The target was a dihydrodipicolinate synthase family protein from Candidatus Poseidoniales archaeon.

Target sequence: MCCVPPFFYRQSDEAIVEHYKAVGAAANLPLFVYNLPQATGVEITPDMMQKIQDGVPQLKGLKHSAVTFANVRAFSNMGLQCLVGNAMLMLPALTIGASGCVDGPPNVAPELWVEIWNAYNDGDIHRAEAAQEKASQVTELVRSIGLHAGTKAILSERLGIDCGAPRPPGQPITPGQRTMMQQRLNELGIGRAAVAQSGD

Starting minibinder sequence: GVRVADDPNEVLALDADDIEEPIVYRYDDDGEYGYFIALPGNQVILDLPFDDPDDLTEDTAERIAEAKAEIVS

This is the structural model for those sequences.
Amino acid sequence: MCCVPPFFYRQSDEAIVEHYKAVGAAANLPLFVYNLPQATGVEITPDMMQKIQDGVPQLKGLKHSAVTFANVRAFSNMGLQCLVGNAMLMLPALTIGASGCVDGPPNVAPELWVEIWNAYNDGDIHRAEAAQEKASQVTELVRSIGLHAGTKAILSERLGIDCGAPRPPGQPITPGQRTMMQQRLNELGIGRAAVAQSGD
Amino acid sequence: GVRVADDPNEVLALDADDIEEPIVYRYDDDGEYGYFIALPGNQVILDLPFDDPDDLTEDTAERIAEAKAEIVS
Repeated sequence: MCCVPPFFYRQSDEAIVEHYKAVGAAANLPLFVYNLPQATGVEITPDMMQKIQDGVPQLKGLKHSAVTFANVRAFSNMGLQCLVGNAMLMLPALTIGASGCVDGPPNVAPELWVEIWNAYNDGDIHRAEAAQEKASQVTELVRSIGLHAGTKAILSERLGIDCGAPRPPGQPITPGQRTMMQQRLNELGIGRAAVAQSGD
Repeated sequence: GVRVADDPNEVLALDADDIEEPIVYRYDDDGEYGYFIALPGNQVILDLPFDDPDDLTEDTAERIAEAKAEIVS
């Protein structure tokens, strides 16, 4: 069960804080807060997060999907693990104290985002920026097809694993989309997994 | 190896140094379905959503996580 408050009916800041205190009191596990105002209608501000931290010793971190990017720094300064929810902003977020990222597009080419991580921690900003640029172009490819259909198609292409077709109302990618996808992956240097599958 | 997590915080609240094998958590929360996948040595968490909980089996998700770990190794 995720610790997201998915359906708030425009509750006060105090009511939201009391929700997280009740979750913490009911569980003896690390708490990870989802800050997703686009879905919940509620933004967890640094002031609200401080109240949660004061009342919930188990608070560990958050997924920060709010557009208020500067708050990544505030949450990091509170000692929280802040995962940015927009992987196109991974490098900027790392520079202001984010702990990493959590997002969909990295699924199709995780090596690009891992290179951002490695290059940043090596202190090589030019490598990190080059990796972020390529990762952003892969993200654009996925979204141009559709998050679910594009992810399944690219994963199937790269891994040789049947990831299933989208079910109605979702549609399979068209032959034109598949050709474009294959051309873009080639231009970006993103090939099949290079593992030779030995027989047993 | 792939470790199947029972709690999303086992994937989301990790230190990169503590991950020795891929970790997969299946979420099914109020119409939101998918997997969180953590790979060794980094804090890049893969959120793999689906339209339908039957679209991707647990075995397939584990194979995907292993293949991705191989790619990034």

The structures and binding effects described here are model predictions, and experiments might show otherwise.

## Trial 1: N42T

With the replacement N42T, the binder's affinity for the target was predicted to rise. In this binder loop, both Asn42 and Thr42 lay against the target's Val114 and Trp117. Threonine is small and polar but carries a methyl group, which may have suited those nonpolar neighbors. Farther away, binder Asp51 gained a salt bridge to target Lys152, so the benefit need not have been local. N42T was kept in the working design.

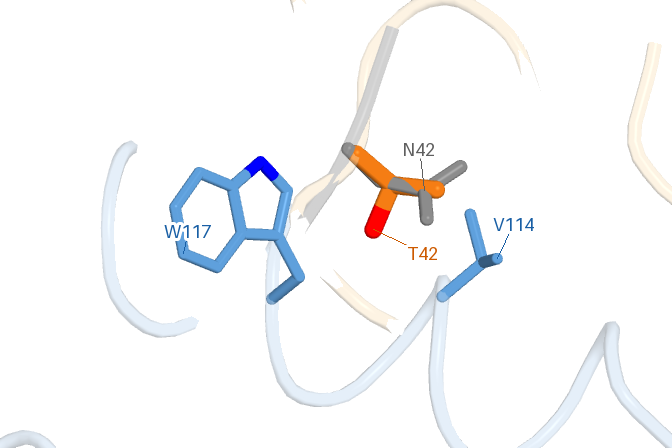
N42T beside target Val114 and Trp117, with the old side chain in gray, the new one in orange and target residues in blue. Each close-up shows one of several predicted models, with close polar atoms joined by dashes; the text follows the consensus of the predictions, so the two can differ.

## Trial 2: F36D

For F36D, the predicted direction of binding was downward. Phe36, on the binder's third strand, had rested against target Val102. Aspartate gave up that contact and formed a salt bridge with target Lys63. The charge pair apparently did not repay the loss of nonpolar packing, perhaps because a carboxylate must shed water to enter an interface. Phe36 was retained.

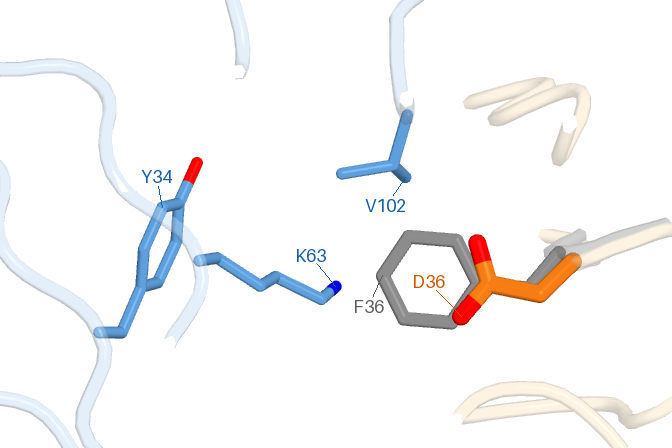
F36D with target Tyr34, Lys63 and Val102.

## Trial 3: Q43H

The replacement Q43H left predicted affinity about as it was. Like glutamine, histidine at this loop position touched target Trp117 and made a backbone hydrogen bond with target Cys101. It also hydrogen-bonded to Trp117, but binder Gly41 lost its own bond to that residue, and binder Thr42 lost its packing there. The gains and losses may have canceled, and Q43H was not adopted.

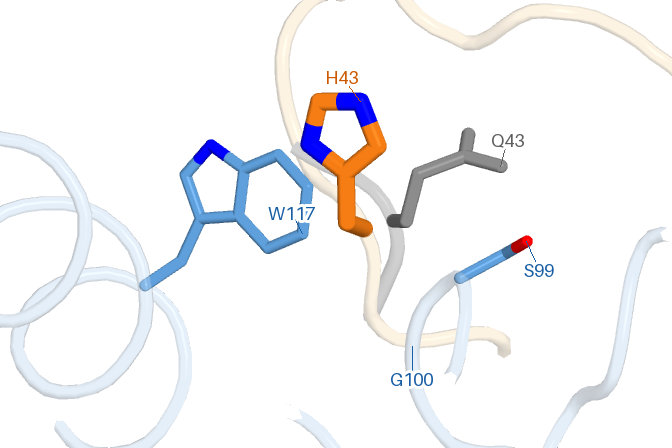
Q43H with target Ser99, Gly100 and Trp117.

## Trial 4: N9I

According to the model, N9I likely had little effect on binding. Asn9, in the binder's first helix, had hydrogen-bonded to the backbone of target Pro30. An isoleucine side chain cannot make that bond, and it settled against target Pro30 and Phe32 instead. A polar contact seemed to have been traded for nonpolar packing of similar worth. The working design kept Asn9.

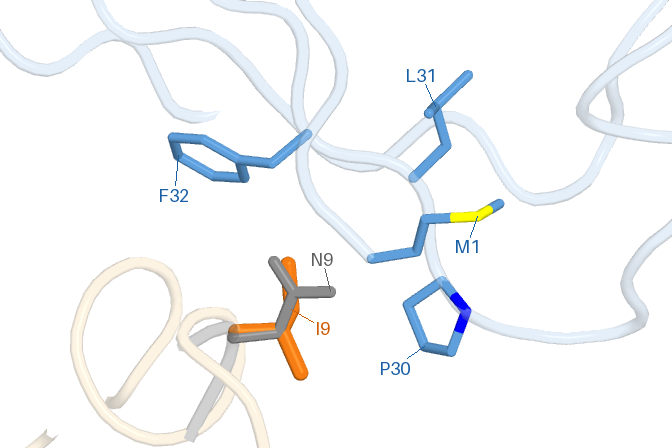
N9I with target Met1, Pro30, Leu31 and Phe32.

## Trial 5: V44S

Against the working design, V44S was predicted to give a far poorer binder. Val44, on the binder's fourth strand, had nestled against target Met90 and Trp113. Serine only grazed target Leu83 and the stretch from Ser99 to Cys101, and the binder shifted on the target. Its first helix lost contacts, including the hydrogen bond from Asn9 to target Pro30. A small hydroxyl side chain probably could not hold the hydrophobic site that valine had fitted. The replacement was discarded.

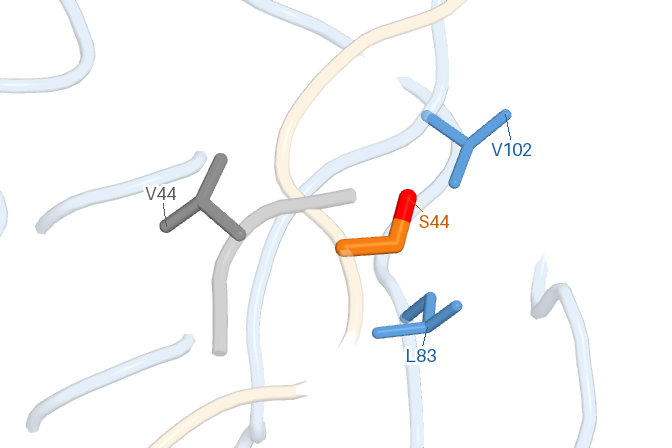
V44S with target Leu83 and Val102, the old binder laid onto the new pose.

## Trial 6: D59E

With D59E in the binder, affinity was expected to hold roughly steady. Neither aspartate nor glutamate at this position in the second helix made a lasting contact with the target. Lengthening the side chain while keeping its charge presumably mattered little for that reason, although binder Asp51 did lose contact with target Pro166. Asp59 stayed.

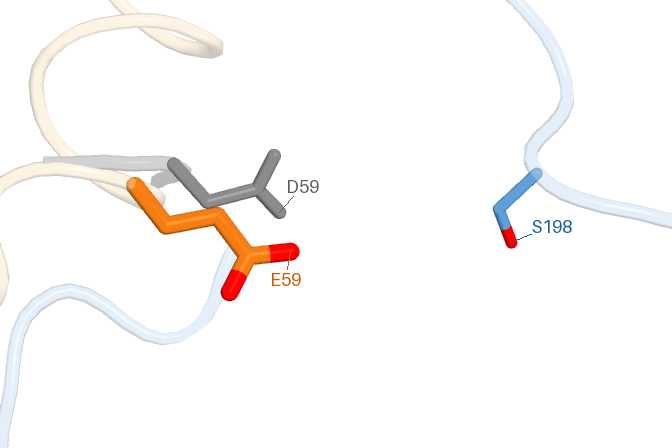
D59E with target Ser198.

## Trial 7: Q43L

Q43L moved predicted binding upward. Leucine preserved the loop's backbone hydrogen bond with target Cys101 and its contact with Trp117, and it also reached target Ser99. Elsewhere, the backbones of binder Leu12 and Leu14 gained hydrogen bonds to target Gln81, and binder Ala16 met Trp117, while contacts with target Pro166 and Ile161 lapsed. Where histidine's added hydrogen bond had brought no net gain, leucine's nonpolar shape may have seated this region more snugly. Q43L joined N42T in the working design.

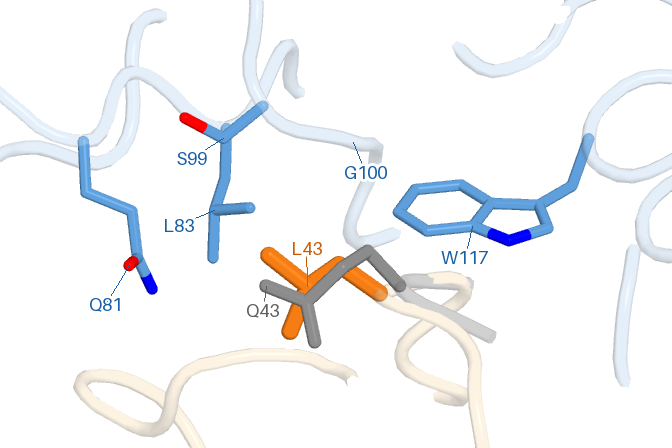
Q43L with target Gln81, Leu83, Ser99, Gly100 and Trp117.

## Trial 8: L46F

The replacement L46F greatly weakened the computed affinity. Leu46, on the binder's fourth strand, had lain across target Pro106, Asn107 and Pro110. Phenylalanine kept only Pro106 of these and touched target Cys101 as well. The binder's first helix also rearranged its contacts, losing hydrogen bonds to target Pro30 and Gln81 while gaining a bond to Cys2. Both side chains are hydrophobic, so the likely fault was a ring too bulky and rigid for the site. Leu46 was retained.

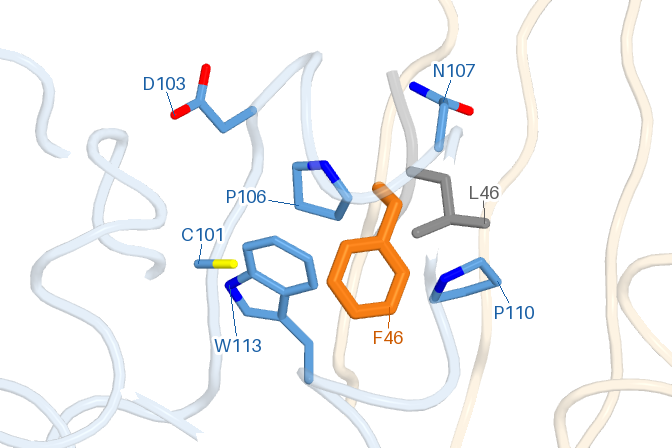
L46F with target Cys101, Pro106, Asn107 and Pro110.

## Trial 9: K68Q

By the model's account, K68Q likely enhanced binding. Lys68, in the binder's second helix, had hydrogen-bonded to target Asn107 and leaned on Asn107, Pro110 and Leu155. Glutamine bonded to the backbone of Asn107 and lay against target Pro110 and Leu159. A neutral amide may have suited these largely nonpolar surroundings because it can donate a hydrogen bond without burying a charge.

Binder Tyr35 also gained a hydrogen bond to Asn107, and binder Ile45 reached target Leu83, although binder Leu46 parted from Pro110 and binder Asp51 lost its bond to target His148. K68Q was carried forward.

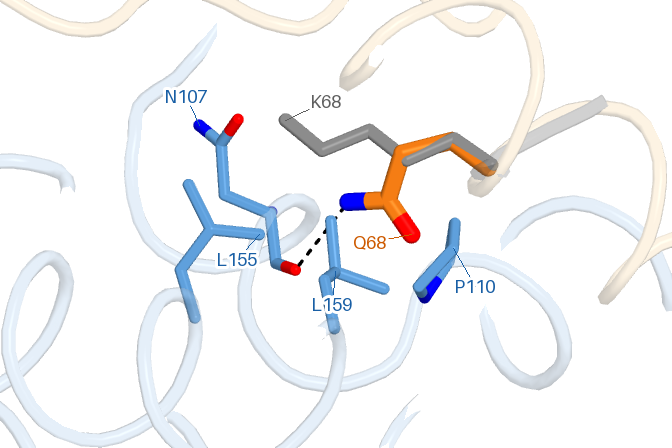
K68Q with target Asn107, Pro110, Leu155 and Leu159.

## Trial 10: L43I

Compared with the working design, L43I was predicted to make a poorer binder. Isoleucine still touched target Ser99 and Trp117 and added Met90 and Gly100, but the backbone hydrogen bond with target Cys101 disappeared. So did the bond from binder Leu12 to target Gln81. Glutamine, histidine and leucine had all kept the Cys101 bond, and none of them branches at the beta carbon. Isoleucine's branch so near the main chain may have disturbed the pairing. Leu43 stayed.

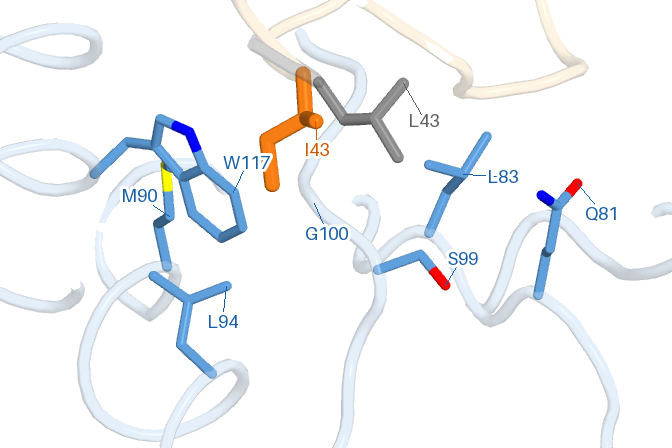
L43I with target Gln81, Met90, Ser99, Gly100 and Trp117.

## Trial 11: L48F

When the binder carried L48F, its predicted affinity held about steady. Leu48, on the fourth strand, had contacted target Thr151 and Lys152, and phenylalanine extended this to His148. The neighboring binder Pro49 lost its contacts with His148 and Lys152, while binder Asp51 gained polar contacts with both. Unlike position 46, this site seemed to have room for a ring, though it mostly redistributed the contacts. L48F was not adopted.

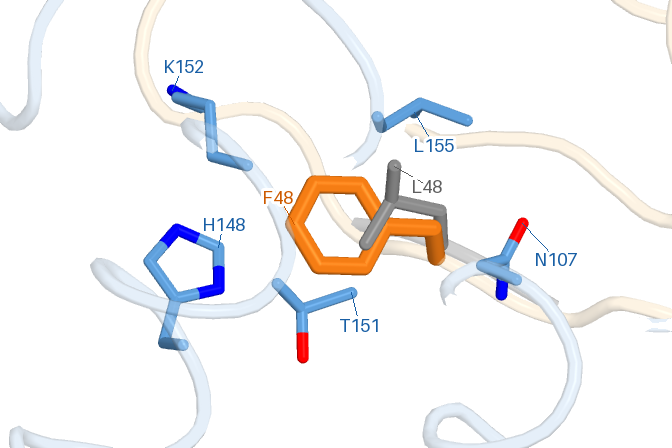
L48F with target His148, Thr151 and Lys152.

## Trial 12: F50R

For F50R, predicted binding moved in no clear direction. Phe50, in a binder loop, had rested on target Lys152 and Cys163, whereas arginine only brushed target His148. Binder Tyr35 and Ile45 lost their contacts with target Asn107 and Leu83, respectively. However, binder Asp51 and Asp55 formed salt bridges with Lys152, and Asp51 hydrogen-bonded to His148, which may have made up the difference. The working design kept Phe50.

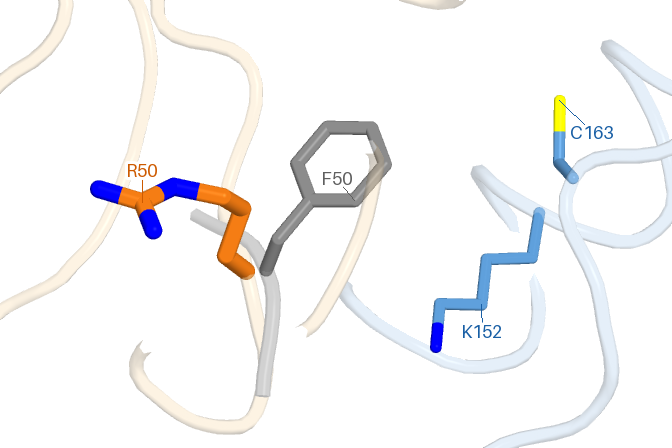
F50R with target Lys152 and Cys163.

## Trial 13: V72M

The replacement V72M weakened the modeled affinity. Near the end of the binder's second helix, valine and methionine both touched target Pro110, Glu111 and Val114, so the local contacts did not explain the result. Packing against target Pro30, Leu83 and Pro166 was lost elsewhere, possibly because the longer side chain altered how the binder sat. Val72 was retained.

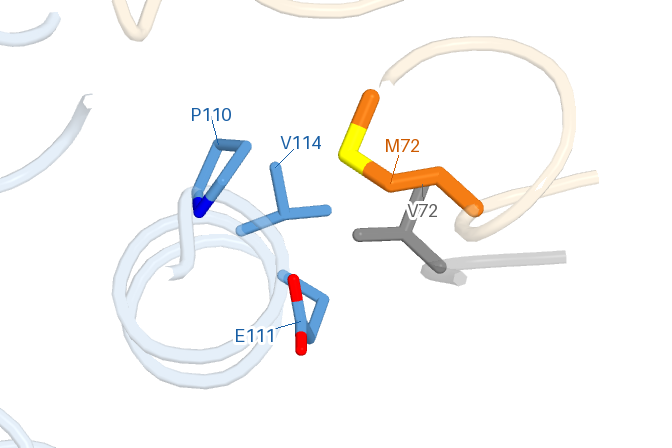
V72M with target Pro110, Glu111 and Val114.

## Trial 14: V44W

The model indicated that V44W likely diminished binding by a large margin. Tryptophan kept this strand position's contacts with target Met90, Trp113 and Val114 and added Cys101 and Trp117. Yet binder Leu12 and Leu14 lost their backbone hydrogen bonds to target Gln81, and Leu12 came away from target Leu83. The large indole may have wedged that part of the interface open. Together with V44S, this suggested a site that needed a side chain both nonpolar and compact. Val44 stayed.

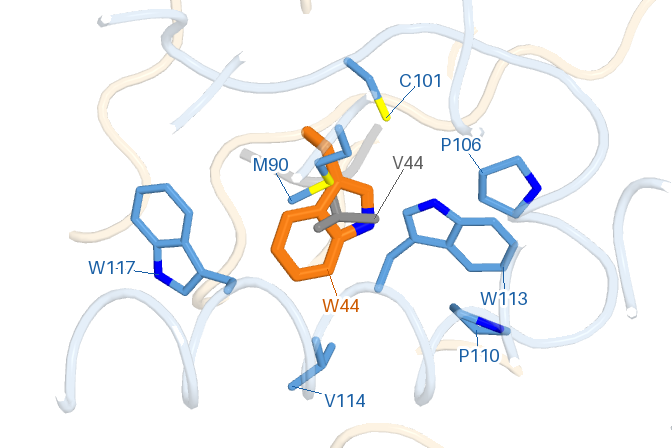
V44W with target Met90, Cys101, Trp113, Val114 and Trp117.

## Trial 15: T42I

Set against the working design, T42I was predicted to yield a much poorer binder. Isoleucine kept this loop position's contact with target Val114 but lost Trp117. Binder Leu12 parted from target Gln81 and Leu83, and binder Ala13 from target Lys60, although binder Leu39 and Val44 gained packing. Isoleucine shares threonine's branching but has an ethyl group in place of the hydroxyl. Threonine's advantage over both asparagine and isoleucine may therefore have come from a balance of small size, polarity and modest nonpolar surface. Thr42 was retained.

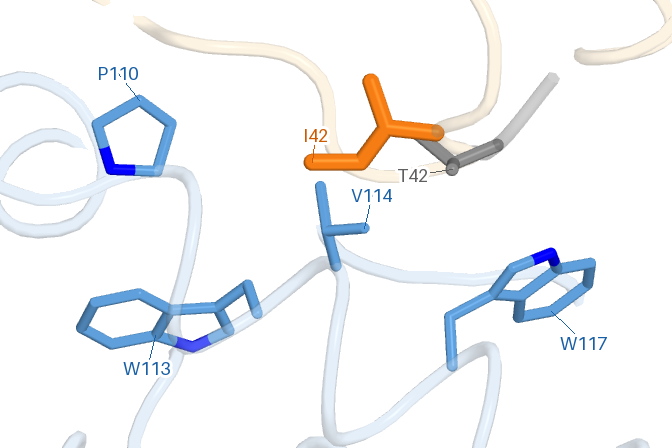
T42I with target Pro110, Trp113, Val114 and Trp117.

## The final design

The best design carried N42T, Q43L and K68Q, and it was predicted to bind far better than the starting design.

Final sequence: GVRVADDPNEVLALDADDIEEPIVYRYDDDGEYGYFIALPGTLVILDLPFDDPDDLTEDTAERIAEAQAEIVS

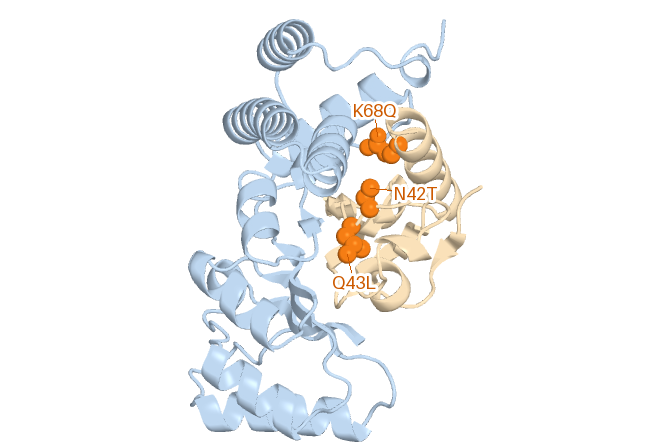
The whole final complex, with the target in pale blue, the binder in pale orange and the side chains that differ from the start as orange spheres.

The predicted interface centered on the binder's fourth strand and the loop leading into it. The backbones of binder Leu43, Ile45 and Asp47 paired with target Cys101 and Asp103, and Asp47 formed a salt bridge with target Lys63. The binder's first helix met target Pro30, Phe32, Gln81 and Leu83, while its second helix covered target Pro110, Glu111, Val114 and Leu159.

Around this backbone pairing, the predictions favored closely fitted nonpolar side chains on the binder: compact valine at 44 and 72, leucine at 43 and 46, and phenylalanine over aspartate at 36. They also favored small, partly polar threonine at 42 and a neutral hydrogen-bond donor, glutamine, at 68. Binder positions 9, 48, 50 and 59 tolerated the replacements tried without benefiting.

The predictions argued against extra bulk at binder positions 42, 44, 46 and 72, a small polar residue at 44, and beta branching at 43. Added contacts at the replaced residue were an unreliable guide, and the favored replacements were those that fitted locally while preserving the backbone pairing and the hold of the binder's first helix.